# A nanobody against a DinB family protein

The surface this nanobody covers combines helices, strands and loops, with exposed hydrophobic side chains lying among charged ones. It belongs to a DinB family protein from Mucilaginibacter. Every structure here is computed, and every verdict on binding comes from a prediction about the interface, not from a measurement.

Target sequence: MKLLPIFLKELQQEAEITRKFLTLIPEDKFDWAPHPKSMKMLRLAKHIADLPAWPWMILEKDGLNFETSTWKEDDVNSVEEILAYHTRSIEKGSNSINNSTEEELEKIWSLQAGGHIISQDPKRDVMRMALNQTVHHRAQLGVYLRLLDIPIPGSYGPSADEM

Starting nanobody: QVQLVESGGGLVQPGGSLRLSCVASGFSIELDLINWFRQAPGKEREFVAGVAIEFGKTYYADSVKGRFTVSRDDAKNTVYLQMNSLKPEDTGVYYCKRKNIYEEEALWGQGTQVTVSS

Computed backbone of the complex, before any changes:
């Protein structure tokens, strides 16, 4: 069974659900968080918008070094800009999956901090982790929205606001 | 204002233990890499231990493996360095450093002094 088509289908399906949540973010709450130790709304939204691009960082590179990274986070300050960022991320990640091979998934991807190895894993496992991050942080956003009394959609079945 | 503040340093005898704290203010460490460094007088800062929080990975310099442990308390936005079986060569100022996956400058704390002496 080939994994890349499965990853691509999941990336695209999860992206459709994720957009439903991102569009609900109140811009006057970008600096709000449910707790001082939690991410602020804008930071969480930007991370969610960035995640669909992770297949590019995984499939087209040998790893990530926190100390030498040249990856630039998009400077977005509105829901419209967040949605555009999410769309660009999906295109970038989808293109990388479409242009990759099943053999690439078996190659090692290394996470580093300067000269120190943090982890080394097959790219297929890093891809799985990246896709899981979307589901995890979307659920986090759903809780943020619920705490602000904003109705939310369901992800895999109806939410309490849809029944 | 974003900052990191280290605490818990002090004077301890060889073989003793200390627990350092690195408290983040003004931002969540949930997506960050938090590293501990130390600097002995007249030497360069050297890596000690760290945690890549989003990835759930801890990692250590060879000189401290088995003696030092990094942990975190997300409810307190804090990373700890538990230092056991301390040696005189562990003496120095201990700093925590924050980085993320992007091209951004690191954030450093001001440091806490650890002295291992009889």
């Amino acid at each position: 069974m080939k994994l890349l088509p499965i990853f691509l289908k999941e990336l695209q399906q999860e992206a459709e659900i994720t957009r439903k949540f991102l569009t609900l973010i109140p811009e006057d709450k970008f600096d709000w968080a449910p707790h001082p130790k939690s991410m602020k709304m804008l930071r969480l939204a930007k991370h969610i918008a960035d995640l669909p691009a992770w297949p590019w960082m995984i499939l087209e590179k040998d790893g990530l070094n926190f100390e030498t990274s040249t990856w630039k986070e998009d400077d977005v300050n509105s829901v419209e800009e967040i949605l555009a960022y999410h769309t660009r991320s999906i295109e970038k990640g989808s293109n990388s999956i479409n242009n990759s091979t099943e053999e690439e998934l078996e190659k090692i991807w290394s996470l580093q901090a300067g000269g120190h190895i943090i982890s080394q894993d097959p790219k297929r496992d890093v891809m799985r982790m990246a896709l899981n991050q979307t589901v995890h942080h979307r659920a986090q956003l759903g809780v943020y929205l619920r705490l602000l009394d904003i109705p939310i959609p369901g992800s895999y079945g109806p939410s309490a606001d849809e029944m | 204002q974003v900052q990191l503040v280290e605490s818990g340093g002090g004077l301890v005898q060889p073989g003793g233990s200390l627990r350092l704290s690195c408290v983040a203010s003004g931002f969540s460490i949930e997506l960050d890499l938090i590293n501990w460094f130390r600097q002995a007088p007249g030497k360069e800062r050297e890596f000690v231990a760290g945690v890549a929080i989003e990835f759930g990975k801890t990692y250590y310099a060879d000189s401290v493996k088995g003696r030092f442990t990094v942990s975190r308390d997300d409810a307190k936005n804090t990373v700890y360095l538990q230092m056991n079986s301390l040696k005189p060569e562990d003496t120095g100022v201990y700093y925590c450093k924050r980085k993320n996956i992007y091209e951004e400058e690191a954030l450093w704390g001001q440091g806490t002094q650890v002295t291992v002496s009889s």

Numbering runs sequentially along each chain, without an antibody scheme. All mutations are in the binder.

## The target's loops

Q: What happens with Ser28Arg+Tyr102Phe?

A: Binding is predicted to weaken greatly. In CDR1, Ser28 hydrogen-bonds to target Lys37 and Arg43 and touches Ser38 and Met39; arginine only rests against Lys37. In CDR3, Phe102 still meets target Trp71 and Glu73 but lacks the hydroxyl that bonded to Asp50. Hydrogen bonds to target His47 and Gln140 also disappear.

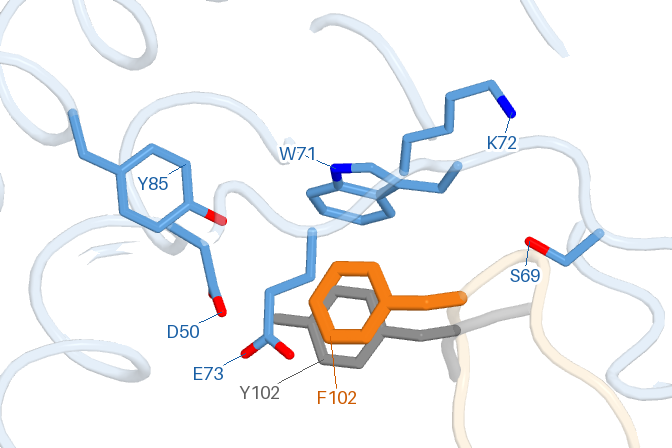
Tyr102Phe near target Asp50, Trp71 and Glu73, with the old side chain gray, the new one orange and target residues blue. Here and below, any dashes link polar atoms that lie close in one sampled model; the description keeps to bonds found in a majority of the models.

Q: How does Tyr59Ile+Glu103Asp fare?

A: It underperforms badly in silico, with no reliable placement on the target. Tyr59 in CDR2 covers target Ala113 and Ile118, while Glu103 in CDR3 pairs backbones with target Trp71 and forms a salt bridge to Lys72. Either shorter replacement might lose its reach.

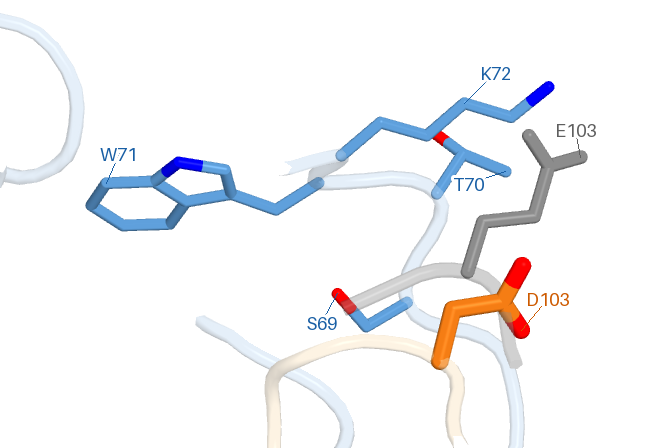
Glu103Asp beside target Thr70, Trp71 and Lys72.

Q: What about Ser28Gly+Ile101Val?

A: The calculation strongly disfavors it and leaves the docking uncertain. Glycine removes the Ser28 hydroxyl, and valine shortens a CDR3 side chain nestled among target Trp54, Leu64, Phe66 and Trp71, perhaps leaving a gap.

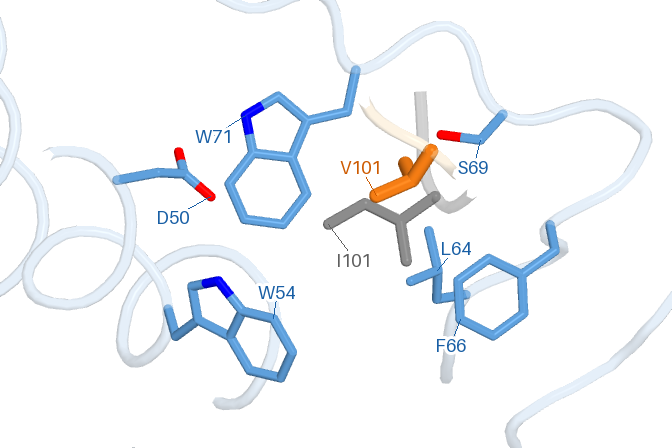
Ile101Val among target Trp54, Leu64, Phe66 and Trp71.

## Around target Trp54 and Asp50

Q: What does Asn35Tyr+Glu54Leu do?

A: This mutant is predicted to bind more tightly and becomes the best design so far. In CDR1, Asn35 only grazes target Ala113, whereas tyrosine lies against Glu67 and hydrogen-bonds to it. In CDR2, Leu54 gives up a hydrogen bond to target His47 but stays against Trp54, plausibly a better home for an uncharged side chain. Either mutation could drive the gain, and both carry forward.

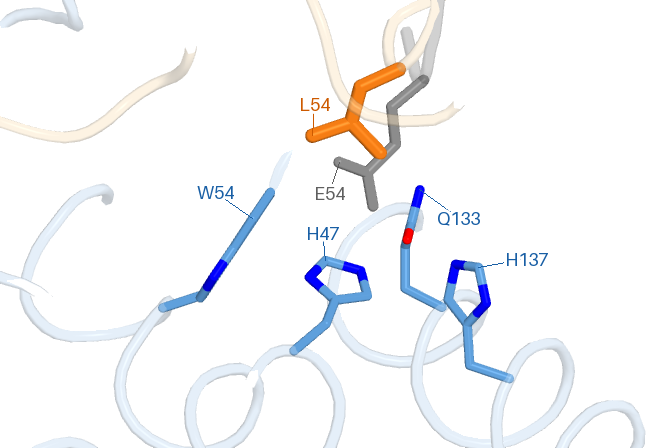
Glu54Leu near target His47, Trp54 and Gln133.

Q: Next, what comes of Tyr59Lys+Tyr102Pro?

A: It does far worse in silico than the best design so far, and no dependable complex emerges. Lysine replaces a ring that now spans target Ala113, His116 and Ile118. Proline cannot supply the bond to target Asp50 and may distort CDR3.

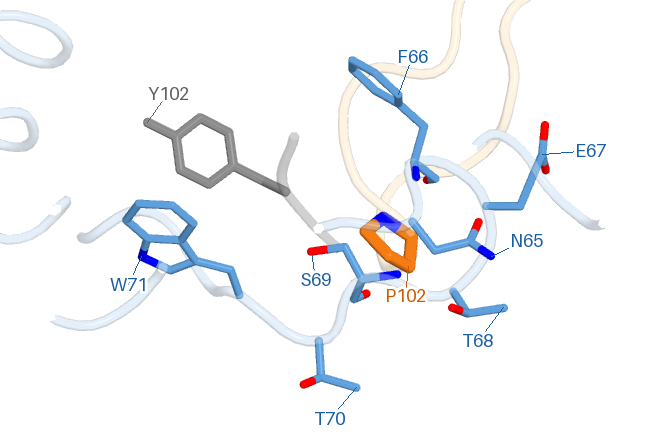
Tyr102Pro overlaid on the earlier design's pose, near target Ser69, Thr70 and Trp71.

Q: How about Tyr35Trp+Tyr102Phe?

A: Predicted binding falls sharply, and the binder's position is unresolved. Both positions stay aromatic but lose hydroxyls suited to target Glu67 and Asp50, so rings alone may not suffice.

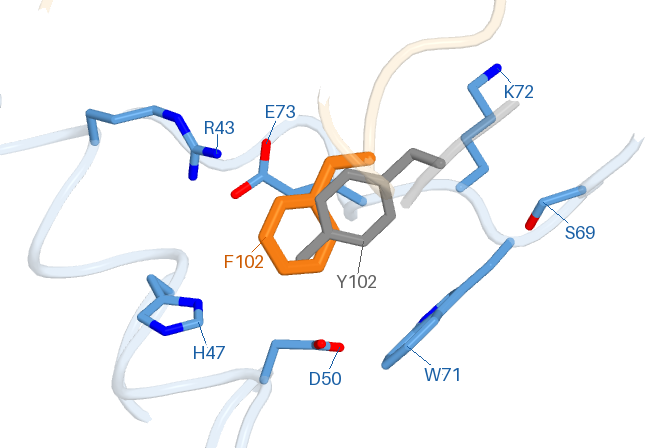
Tyr102Phe beside target Asp50, Trp71 and Glu73.

Q: What follows from Ile101Arg+Tyr102Phe?

A: The pair is heavily disfavored by the calculation, without a trustworthy pose. Arginine would bring charge into the target's hydrophobic patch around Phe66, while phenylalanine again forfeits the bond to Asp50.

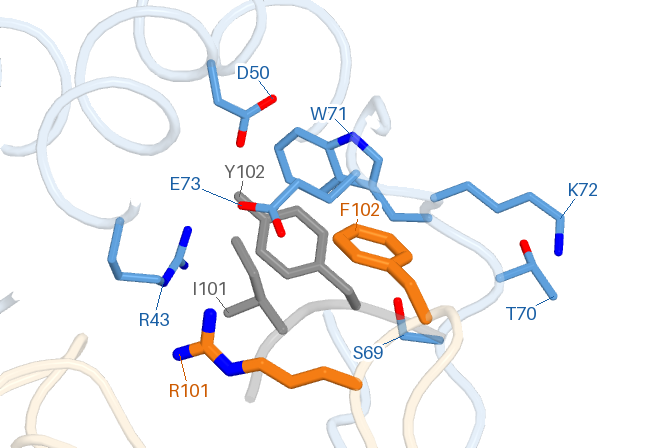
Ile101Arg+Tyr102Phe laid onto the earlier design's pose, near target Asp50 and Trp71.

Q: And Ile101Val+Tyr102Arg?

A: Much weaker binding is predicted. Arg102 forms a salt bridge with target Asp50, but Val101 loses target Trp54, Trp71 and the backbone bond to Ser69. Binder Glu103 also lets go of the target's Thr70 to Lys72 stretch. The new charge pair apparently cannot make up for a loosened CDR3.

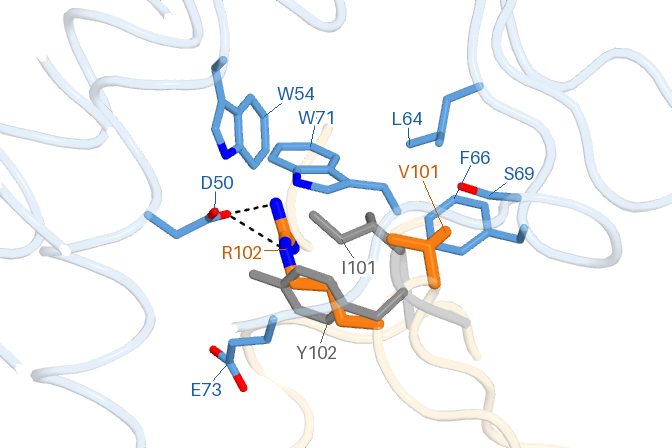
Ile101Val+Tyr102Arg with target Asp50, Trp54, Phe66 and Trp71.

Q: Where does Tyr59Asn+Tyr102Leu land?

A: Far behind in silico, with no credible docking. Asparagine offers less surface to target Ile118, and leucine has no hydrogen-bonding group for target Asp50.

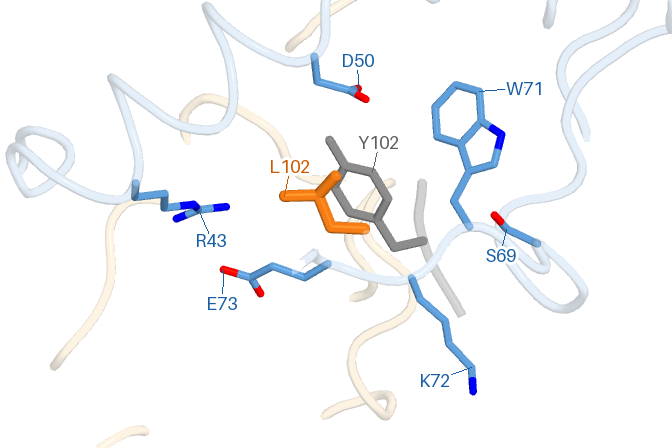
Tyr102Leu near target Asp50, Trp71 and Glu73.

## The flanks of the site

Q: What is the effect of Tyr59Trp+Asn100Gln?

A: It is predicted to weaken binding. Trp59 keeps the tyrosine's partners, and CDR3 position 100 goes from skimming target Phe66 to hydrogen-bonding with Arg43. However, binder Ala52 loses target Phe66 and Ile118, and binder Tyr35 sits less closely against target Glu67. The larger side chains may shift the fit.

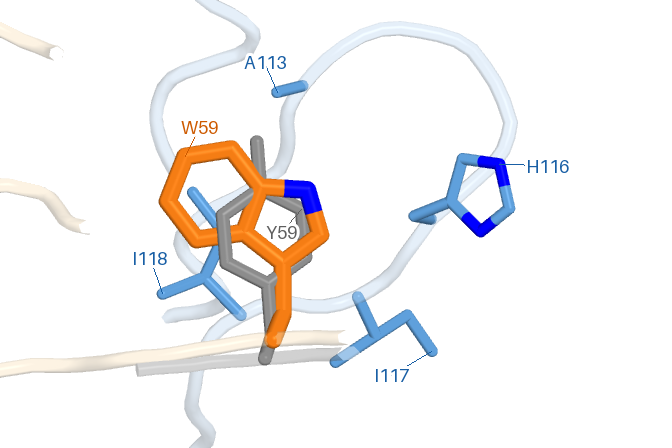
Tyr59Trp beside target Ala113, His116 and Ile118.

Q: How does Asn100Met+Glu104Lys compare?

A: The calculation puts it far lower and cannot place it reliably. Asn100 makes little contact, and Glu104 in CDR3 sits near the like-charged target Glu73, which lysine might have suited. The old contacts do not explain this result.

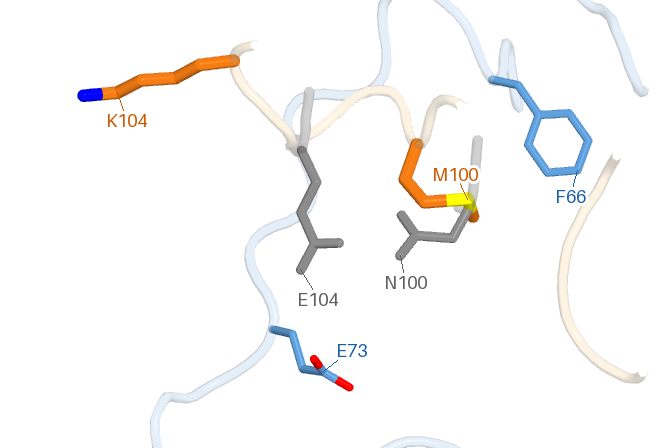
Asn100Met+Glu104Lys superimposed on the earlier design's pose, with target Phe66 and Glu73.

Q: What about Leu31Ala+Glu103Pro?

A: It underperforms by a wide margin in silico, its pose undetermined. Alanine trims a CDR1 side chain that leans on target Met39 and His47. Proline lacks a backbone NH, which could disrupt pairing with target Trp71.

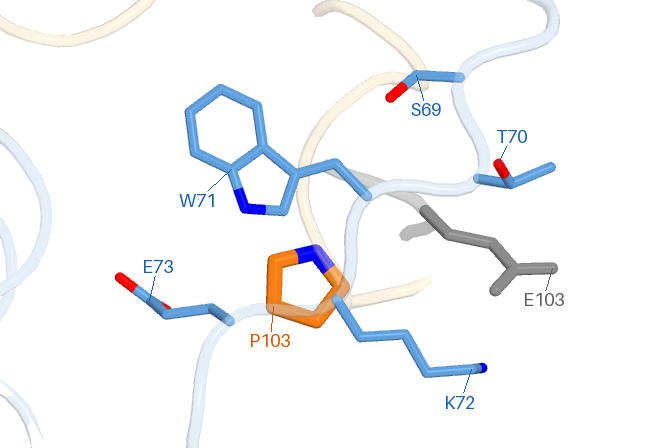
Glu103Pro laid onto the earlier design's pose, beside target Thr70, Trp71 and Lys72.

Q: What happens with Ser28Gly+Tyr35Phe?

A: The mutant is predicted to bind far more weakly. Gly28 gives up target Lys37, Ser38 and Met39 for a backbone bond to Arg43. Phe35 leaves target Glu67 for Ala113, and binder Ala52 and Lys57 lose target Ile118. Both missing hydroxyls may matter, and new polar contacts to target His116 and Asp121 do not compensate.

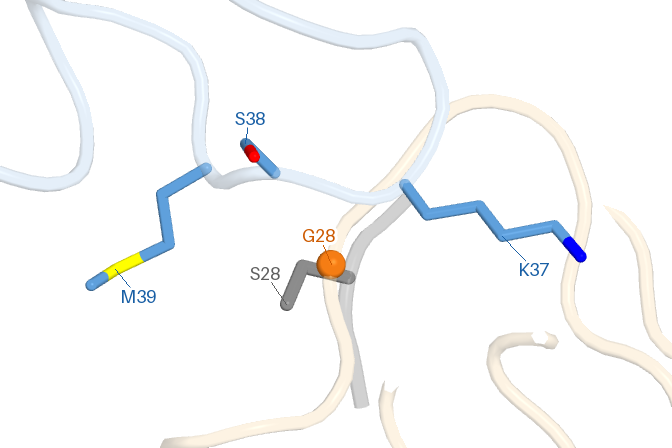
Ser28Gly beside target Lys37, Ser38 and Met39.

Q: And Ser28Asp+Tyr102Gln?

A: The calculation strongly disfavors it and finds no convincing arrangement. Aspartate may be a poor substitute for serine against the target's Lys37 backbone, and glutamine lacks the ring that lay against target Trp71.

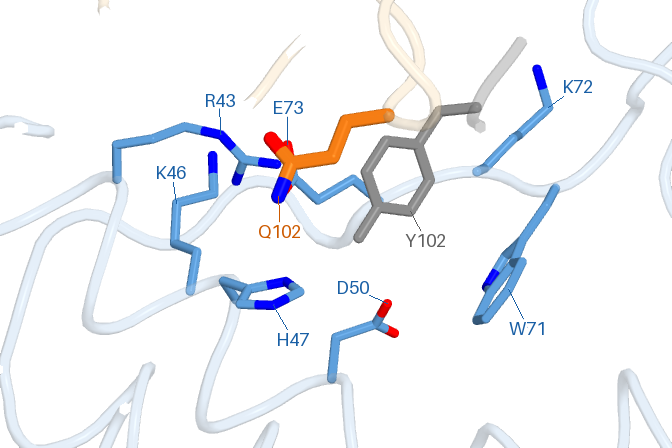
Tyr102Gln overlaid on the earlier design's pose, near target Asp50, Trp71 and Glu73.

## The patch around target Phe66

Q: What does Ile101Met+Glu103Ala do?

A: It outperforms in silico, so both mutations join the best design so far. Met101 keeps all of isoleucine's partners, and its flexibility may improve the fit. Ala103 loses the salt bridge to target Lys72 but retains Thr70 contact and the backbone bond to Trp71. That salt bridge looks dispensable here, though the contacts do not show which mutation helps.

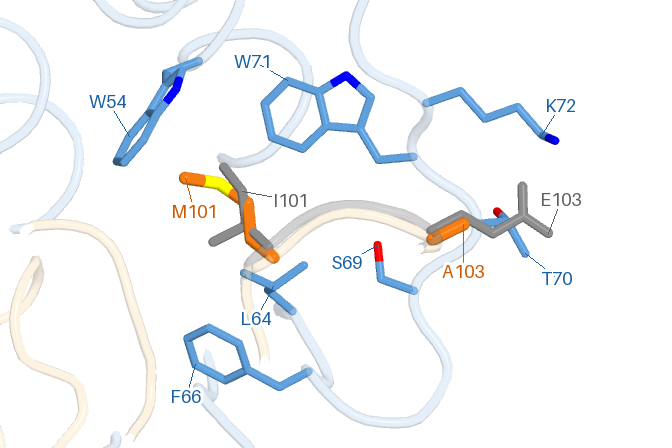
Ile101Met+Glu103Ala with target Trp54, Phe66, Trp71 and Lys72.

Q: How does Phe55Trp+Thr58Ser fare?

A: Predicted binding is about unchanged, and neither CDR2 mutation is kept. Trp55 stays against target Trp54, Trp109, Leu111 and Met129, trading Phe66 for Val126. Ser58 drops a marginal contact with target Ile118, and binder Ala52 and Leu54 lose some packing.

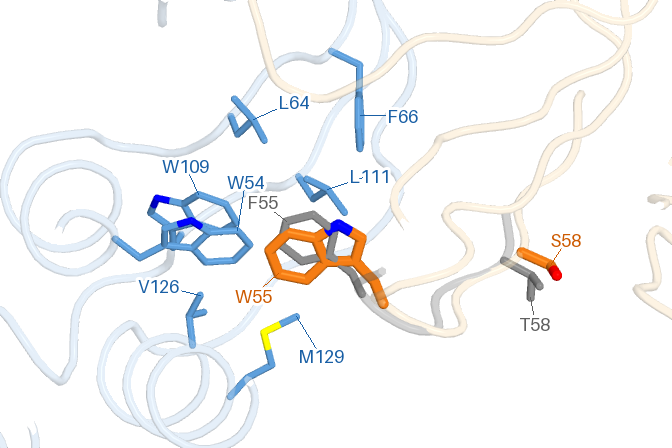
Phe55Trp+Thr58Ser with target Trp54, Trp109, Leu111, Val126 and Met129.

Q: What about Phe55Trp+Lys57Arg?

A: The calculation rates it level with the best design so far, which stands. Here Trp55 trades target Trp109 for Leu64, while Arg57 in CDR2 exchanges Ile118 contact for a salt bridge with target Asp121. Gains and losses may cancel.

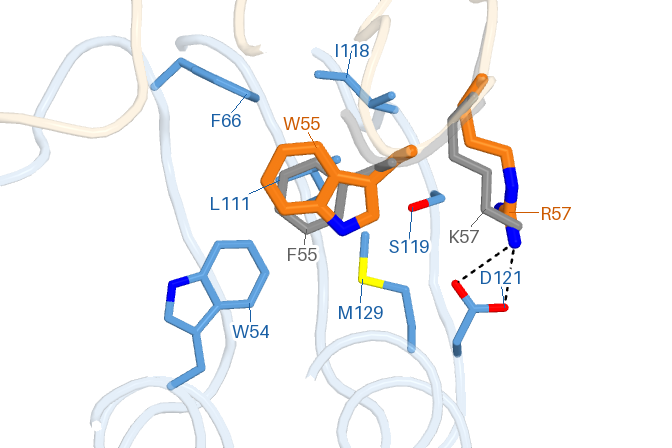
Phe55Trp+Lys57Arg with target Phe66, Leu111, Ile118 and Asp121.

## The whole interface

The best design overall carries Asn35Tyr+Glu54Leu+Ile101Met+Glu103Ala. It is predicted to bind far more tightly than the start, with a confidently modelled interface.

Final nanobody: QVQLVESGGGLVQPGGSLRLSCVASGFSIELDLIYWFRQAPGKEREFVAGVAILFGKTYYADSVKGRFTVSRDDAKNTVYLQMNSLKPEDTGVYYCKRKNMYAEEALWGQGTQVTVSS

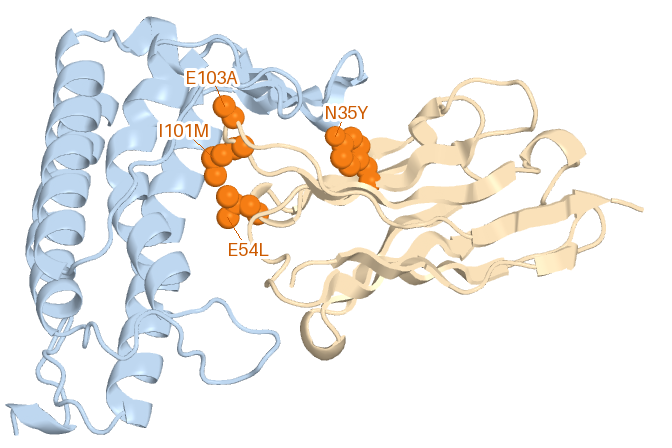
The final complex, with the target pale blue, the binder pale orange and side chains that differ from the start as orange spheres.

What does this target want? The predictions favor hydrophobic side chains over its Trp54 and Phe66 patch: binder Leu54, Met101, and phenylalanine or tryptophan at 55. Around that core, they favor binder Tyr35 and Tyr102 bonding to target Glu67 and Asp50, Ser28 and Leu31 near target Met39, and Tyr59 across target His116 and Ile118. At binder position 103, alanine is enough to preserve backbone pairing with target Trp71.

The predictions argue against removing the hydroxyls at binder positions 28, 35 and 102, shrinking or charging 101, replacing Tyr59, and putting proline at 102 or 103. New salt bridges are no guarantee of a predicted gain. Because every mutant changes two residues, these preferences are inferences from pairs, not isolated effects.